# Substitutions in a minibinder against a bacterial oxidoreductase

The target was an oxidoreductase from a candidate division KSB1 bacterium.

Target sequence: MISKSSSSMTLRQLEKNAKAFFDSGYNCAESILTAILEAFAEEIPRDVPRSASAFGGGIGGSHDGPCGALSGGVIAIGYLLGRAQPGENLAAAKAIAAKFQQRHNDFYGTTNCRELLDKFGSQEDDRKCQEMVGKMAGVLARLLQDHGLKMRR

Starting binder sequence: MTLEEKKQNSFDFYYEGTAPLEDLKEQAKIIEEAADELPESEAIEEVREYGENGDYDEMVSAFADVAEEEL

The two are predicted to dock like this:
Amino acid sequence: MISKSSSSMTLRQLEKNAKAFFDSGYNCAESILTAILEAFAEEIPRDVPRSASAFGGGIGGSHDGPCGALSGGVIAIGYLLGRAQPGENLAAAKAIAAKFQQRHNDFYGTTNCRELLDKFGSQEDDRKCQEMVGKMAGVLARLLQDHGLKMRR
Amino acid sequence: MTLEEKKQNSFDFYYEGTAPLEDLKEQAKIIEEAADELPESEAIEEVREYGENGDYDEMVSAFADVAEEEL
Repeated sequence: MISKSSSSMTLRQLEKNAKAFFDSGYNCAESILTAILEAFAEEIPRDVPRSASAFGGGIGGSHDGPCGALSGGVIAIGYLLGRAQPGENLAAAKAIAAKFQQRHNDFYGTTNCRELLDKFGSQEDDRKCQEMVGKMAGVLARLLQDHGLKMRR
Repeated sequence: MTLEEKKQNSFDFYYEGTAPLEDLKEQAKIIEEAADELPESEAIEEVREYGENGDYDEMVSAFADVAEEEL
């Protein structure tokens, strides 16, 4: 009897998970943060979305500031690759965050919430934002894998 | 390009490509060629329908699922 793969999260499934979090009521930032940490973190804190909750709709729902998919992903990078003390190395976290922002810009032309909403126009049930959350979650996961992180689940 | 190279190219483009229509059209041609080399399925029909409708972003996304399933 052939064992099914036990490691099994794929990039496309991670994207679907992020979209499902968004559909369940999380904001953009909470959705991507939660999806990434579920896939990559050694331990998953029960309240991990809390650090992203004030983002979404830019900052505080104002539609000003960064897209929540970007801000939530940057929090995830900090959690996985950040430092606990000044003086510790941040090169990996900074490089991945810069590349992640560049990818967002390459796909969408801007990282600014209001500019993205202007480009999207009308959307039913935030569908374009939901698709962006999923896409960017997969993009970040691939960047993390390219850096040598492995999905634990 | 071989079928395997077309699948890898399309999967990589989904994560690392860009949005200009010219780049999307180029990818759509690669995906159409790969779809013609694969067994018919509901997934392949969906990919072709997106391409016929000019919905190239959706076409690339739908084919990324096909490419990941180890075709």

All structures and outcomes described here were predicted by computation, not measured.

## Helix 1 and its partners on helix 4

The first mutant carried Phe11→Tyr and Glu16→Pro in binder helix 1, and was strongly disfavored by the calculation relative to the starting design. Binder Phe11 had rested against target Leu11, while binder Glu16 had formed a salt bridge with target Arg142. The mutant could not be placed reliably on the target, so its contacts were unknown. Proline removes the charge and can distort a helix, and tyrosine adds a hydroxyl to a nonpolar contact; either could have contributed.

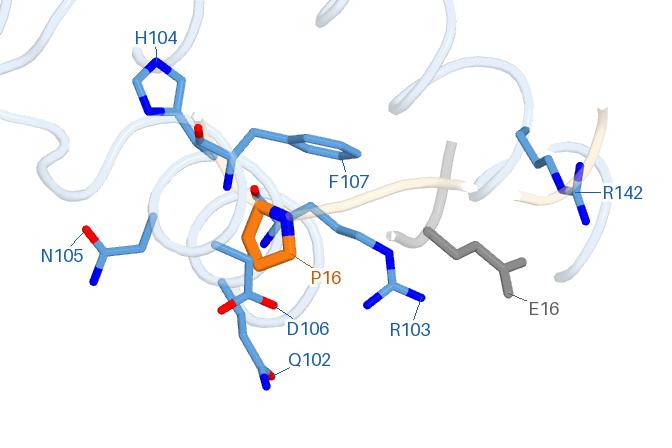
Glu16→Pro, overlaid on the earlier design's pose near target Arg103, Phe107 and Arg142, with the old side chain gray, the new one orange and target residues blue. These views use one predicted model apiece and draw its polar contacts as dashes; only those that persist from model to model count as bonds in the text.

Tyr15→Ile in helix 1 and Ala64→Leu in helix 4 together gave a much lower predicted affinity than the starting design. Binder Tyr15 had lain against target Leu11, Glu15, Gly138, Val139 and Arg142, and hydrogen-bonded to that glutamate. Binder Ala64 had touched target Arg12. No dependable complex emerged, but isoleucine lacks tyrosine's reach and hydroxyl, and leucine may have crowded target Arg12.

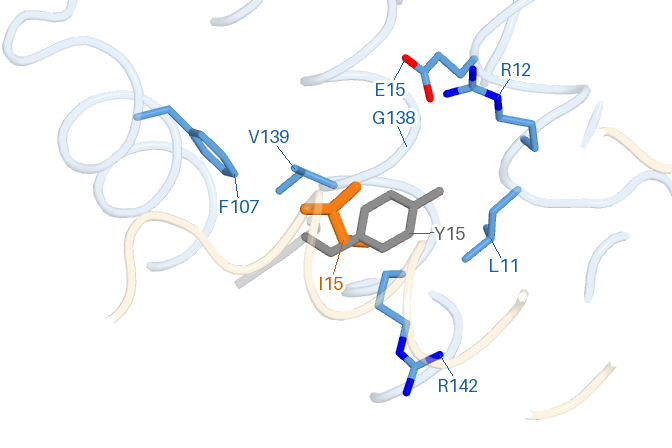
Tyr15→Ile among target Leu11, Glu15, Gly138, Val139 and Arg142.

The helix 1 substitutions Asp12→Asn, Phe13→Asp and Glu16→Asp were predicted to destabilize the complex greatly. Binder Asp12 and Glu16 had both formed salt bridges with target Arg142, and binder Phe13 had grazed target Phe107. The mutant's position was uncertain. Neutralizing one acid and shortening the other plausibly loosened the hold on the arginine, although losing the phenylalanine may also have mattered.

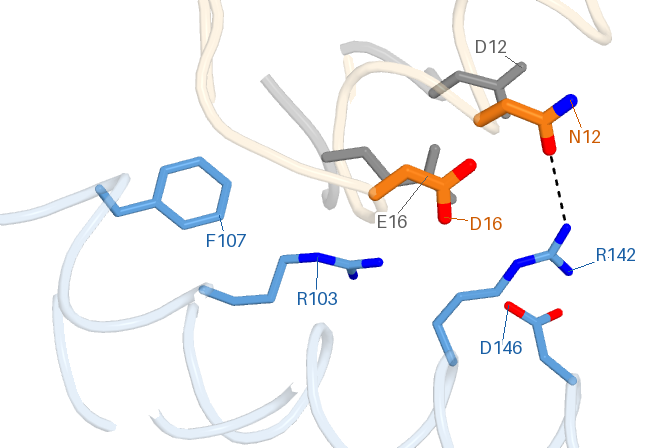
Glu16→Asp and Asp12→Asn beside target Arg103, Phe107, Arg142 and Asp146.

With Glu16→Gly and Ser61→Tyr, predicted affinity was again far lower. Glycine removed an acid facing target Arg142 and tends to make helices less stable. In helix 4, binder Ser61 had hydrogen-bonded to target Arg12, where a bulky ring might not have fitted. Without a trustworthy model of the complex, both explanations remained tentative.

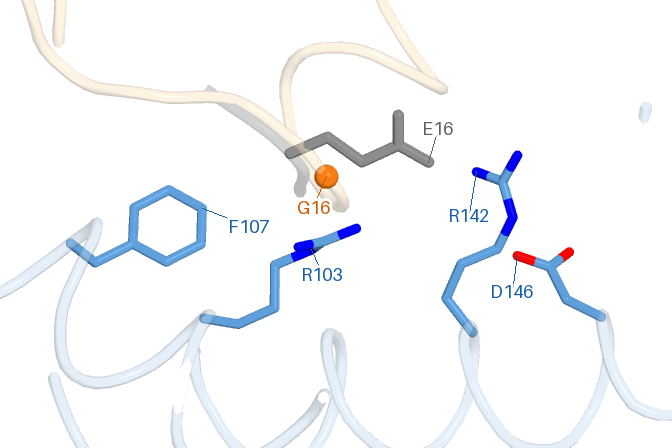
Glu16→Gly near target Arg103, Phe107, Arg142 and Asp146.

The next mutant combined Phe11→Val, Glu16→Tyr and Asp65→Glu, and the calculation heavily disfavored it. It had no well-defined placement. Valine offered less surface to target Leu11, and tyrosine had no charge to pair with target Arg142. Binder Asp65 had formed a salt bridge with target Arg12; glutamate kept that charge but may have held it in a less useful place.

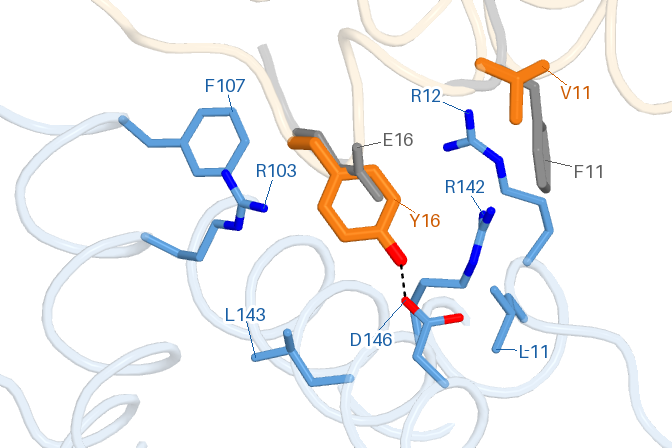
Glu16→Tyr and Phe11→Val with target Leu11, Phe107, Arg142 and Leu143.

Tyr15→Arg, Glu16→Arg and Glu68→Asp were predicted to destabilize the complex severely. The new contacts could not be established, but two positive side chains near target Arg142 probably brought repulsion. In helix 4, binder Glu68 had hydrogen-bonded to target Thr10 and the backbone of target Leu11 and Arg12. Exposed backbone amides at the start of a helix suit a carboxylate, and the shorter aspartate may not have reached them.

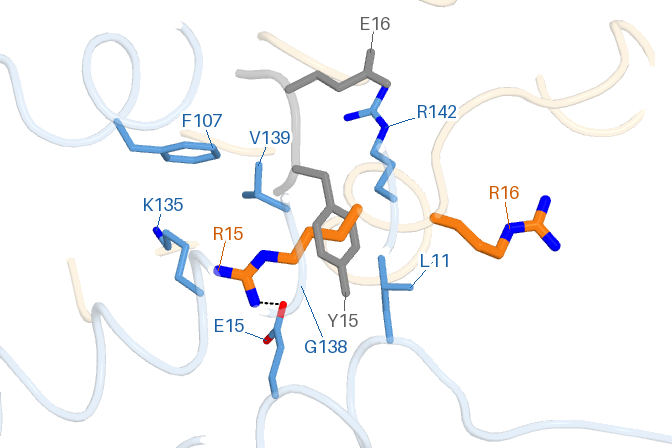
Tyr15→Arg and Glu16→Arg near target Leu11, Glu15, Val139 and Arg142.

A much lower predicted affinity also followed Tyr15→Trp, Glu16→Phe and Asp65→Gln. The mutant lacked acids that had paired with target Arg142 and Arg12, and no convincing arrangement was found for it. Tryptophan preserved an aromatic ring at binder position 15, but it is larger than tyrosine and has no hydroxyl to offer target Glu15. Its own effect could not be separated from the loss of charge.

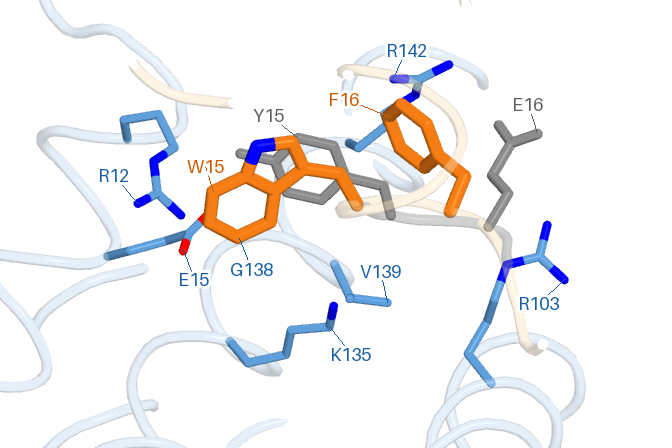
Tyr15→Trp and Glu16→Phe, overlaid on the earlier design's pose near target Glu15, Gly138, Val139 and Arg142.

## Around target Arg12 and Arg142

Val60→Leu and Ser61→Glu, both in helix 4, left predicted affinity essentially unchanged. Binder position 60 made no lasting target contact with either side chain. Binder Glu61 exchanged serine's hydrogen bonds for packing against target Arg12 and salt bridges with target Arg12 and Lys19. Binder Asp65 also gained packing against target Arg12 and a salt bridge with target Lys16. However, the new glutamate lay near target Glu15, and that repulsion, with the lost hydrogen bonds, may have offset the gains. The starting sequence remained the best design so far.

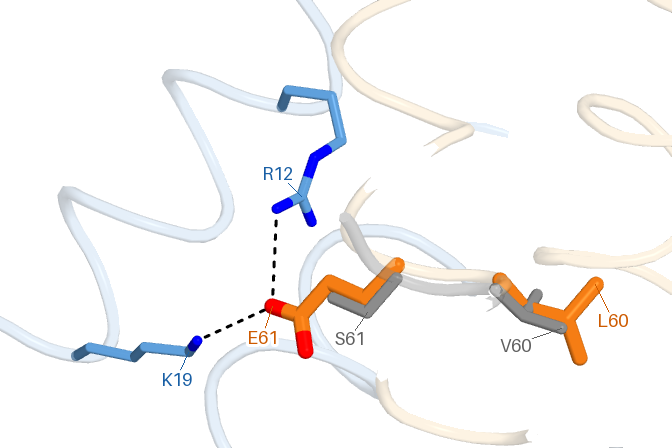
Ser61→Glu and Val60→Leu with target Arg12 and Lys19.

The calculation strongly disfavored the next mutant, which it could not position reliably. Its substitutions, Asp12→Arg and Glu16→Ala, removed both binder acids that had paired with target Arg142 and put a positive charge in place of one. Alanine also removed the close approach of like charges between binder Glu16 and target Asp146, but any such relief was apparently too small to compensate.

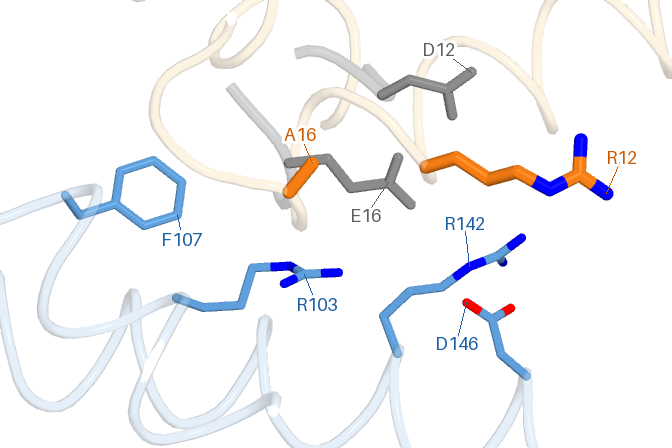
Glu16→Ala and Asp12→Arg beside target Arg103, Phe107, Arg142 and Asp146.

Ala19→Gly, in the loop after helix 1, and Ser61→Asp were together favored by the calculation. Binder Ala19 had brushed target Asp106 and Phe107, whereas glycine made no persistent contact. Binder Asp61 kept the backbone hydrogen bond with target Arg12 and added a salt bridge to it, despite lying near target Glu131. Glutamate at this position had lost that hydrogen bond, so the shorter acid may have fitted better, though the glycine could also have helped. This mutant became the best design so far.

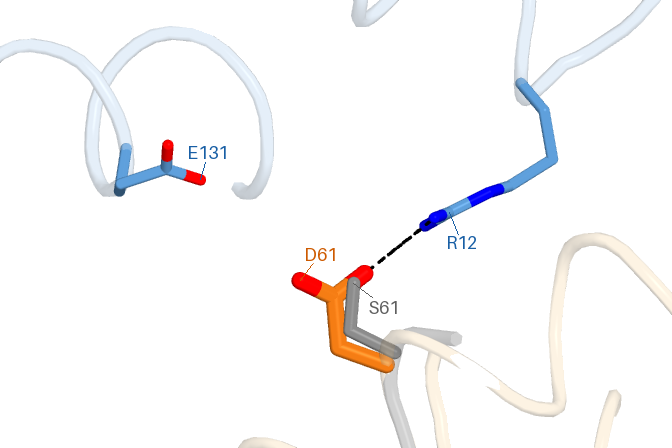
Ser61→Asp with target Arg12 and Glu131.

## The end of helix 1 and the adjoining loop

On that background, Tyr14→Gln and Tyr15→Glu lowered predicted affinity sharply. Binder Tyr14 had hydrogen-bonded to target Arg12, Glu15 and Lys135, and nestled against the latter two. The mutant had no reliable placement. Losing both rings probably stripped away much of the central packing, and the new acid may have been repelled by target Glu15.

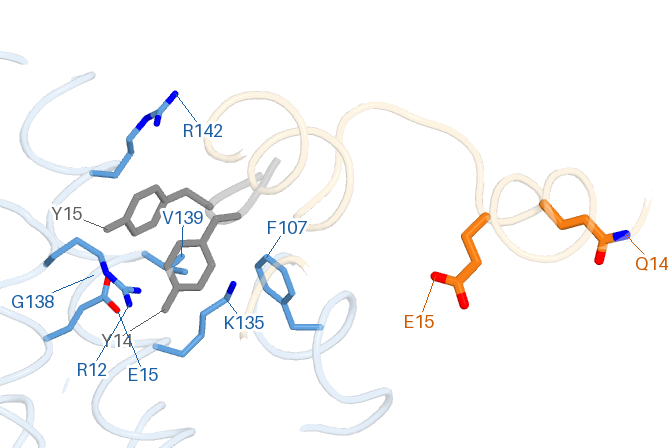
Tyr15→Glu and Tyr14→Gln, overlaid on the earlier design's pose near target Arg12, Glu15, Lys135 and Val139.

Lys7→Ile in helix 1 and Thr18→Met in the loop were predicted to stabilize the complex, and both were carried forward. Binder position 7 had no sustained target contact before or after, and methionine leaned on target Asp106 as threonine had. The contacts did not explain the gain.

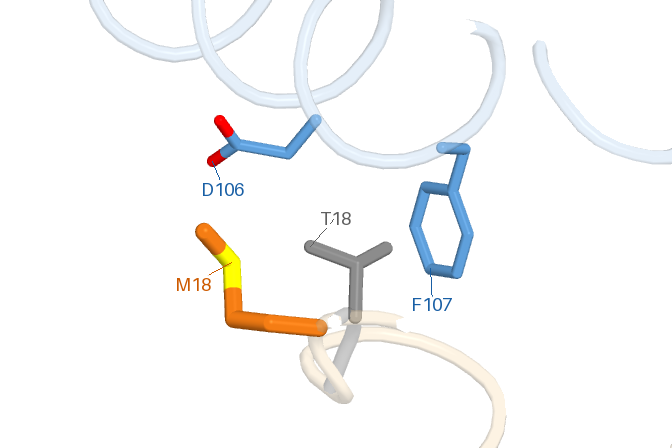
Thr18→Met beside target Asp106 and Phe107.

Tyr14→Gln and Glu16→Arg were strongly disfavored against this new best design so far. Although the calculation left the mutant's contacts unresolved, glutamine probably could not replace the ring's packing against target Glu15 and Lys135. Arginine, meanwhile, reversed a charge that had paired with target Arg142.

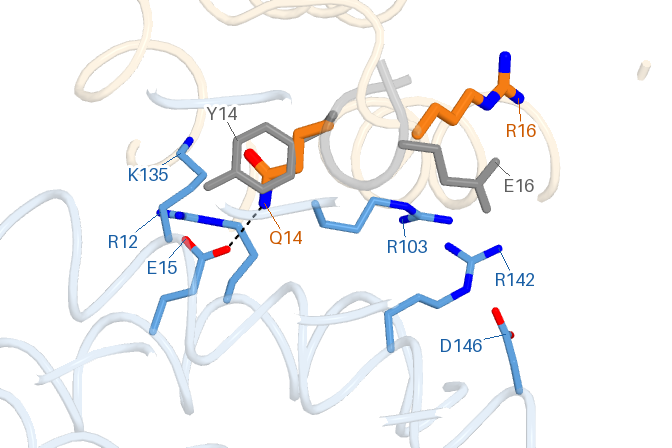
Tyr14→Gln and Glu16→Arg with target Arg12, Glu15, Lys135 and Arg142.

Met18→Ser and Pro20→Lys in the loop, with Lys29→Val in helix 2, gave a much higher predicted affinity. Where methionine had rested on target Asp106, serine only skimmed target Asp106 and Phe107. Binder positions 20 and 29 made no regular target contact in either design. However, binder Gly19 gained a hydrogen bond between its backbone and that of target Asp106. Replacing the rigid proline may have let the loop settle against the target, but no substitution was tested alone. All three were kept.

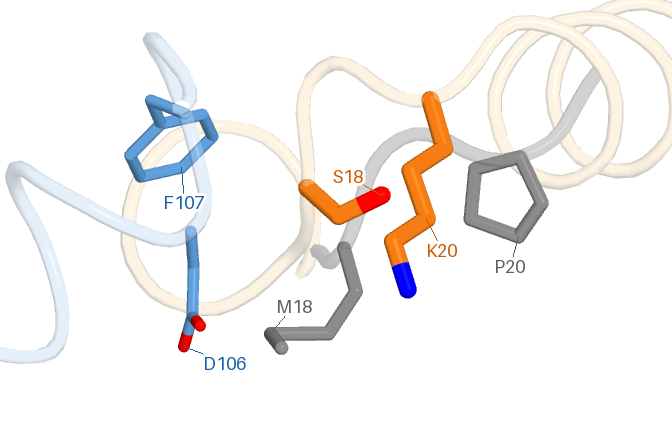
Met18→Ser and Pro20→Lys near target Asp106 and Phe107.

## The acidic side chains of helices 1 and 4

Glu16→Arg, Asp65→Ala and Glu68→Arg were predicted to destabilize the complex greatly. In the best design so far, binder Glu16 had lain against target Arg103 as well as pairing with target Arg142. Binder Asp65 had paired with target Arg12, and binder Glu68 had hydrogen-bonded to target Thr10 and the adjoining backbone. The mutant could not be placed with confidence, plausibly because it presented positive charges to regions that suited acids.

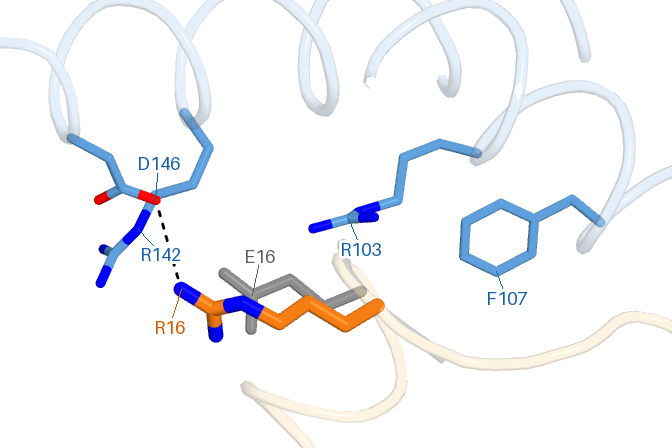
Glu16→Arg near target Arg103, Phe107, Arg142 and Asp146.

For Gly17→Asp in the loop and Glu68→Asn, predicted affinity was far lower, and neither was kept. Binder Gly17 had lightly touched target Asp106 and Phe107, so aspartate may have introduced repulsion or strained the loop. Asparagine, shorter than glutamate and uncharged, was probably a poorer partner for target Thr10 and the backbone of target Leu11 and Arg12. No dependable structure was available to distinguish these effects.

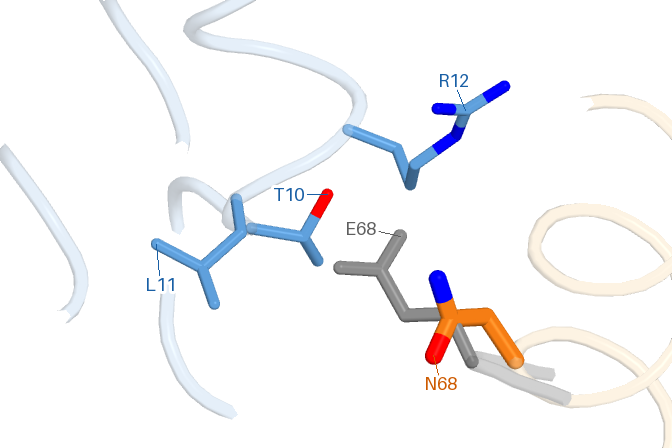
Glu68→Asn, overlaid on the earlier design's pose beside target Thr10, Leu11 and Arg12.

## The interface as a whole

The best design overall carried Lys7→Ile, Thr18→Ser (by way of methionine), Ala19→Gly, Pro20→Lys, Lys29→Val and Ser61→Asp. The calculation strongly favored it over the starting design and modelled its interface with confidence.

Final binder sequence: MTLEEKIQNSFDFYYEGSGKLEDLKEQAVIIEEAADELPESEAIEEVREYGENGDYDEMVDAFADVAEEEL

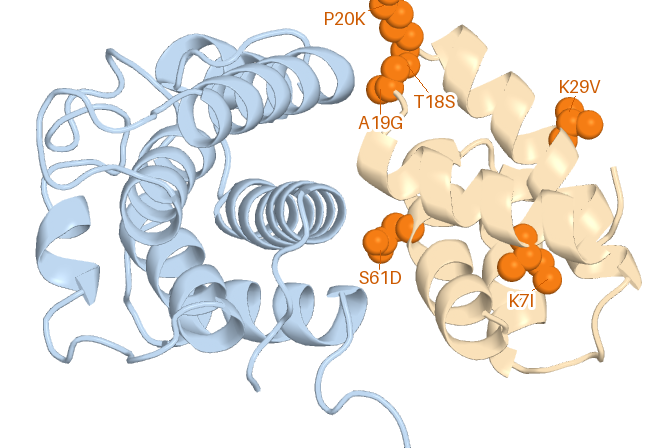
The whole final complex, with the target pale blue, the binder pale orange and side chains that differ from the start as orange spheres.

The predictions favored an aromatic center flanked by acids. Binder Phe11 covered target Leu11, while binder Tyr14 and Tyr15 combined ring packing with hydrogen bonds to target Glu15. On one side, binder Asp12 and Glu16 paired with target Arg142. On the other, binder Asp61 and Asp65 paired with target Arg12, the small binder Ala64 fitted against it, and binder Glu68 reached the backbone at the start of that target helix. The favored loop had small residues at positions 17 to 19 and no proline at 20, with binder Gly19 hydrogen-bonded to the backbone of target Asp106.

The predictions argued against replacing the central aromatic residues, or shortening, neutralizing or reversing the original interface acids. Every mutant that changed binder Glu16 was strongly disfavored, despite that residue's proximity to target Asp146. Because substitutions always came in groups, the evidence was firmer for the pattern than for any single position: the calculation favored keeping the aromatic and acidic core while adjusting its edges.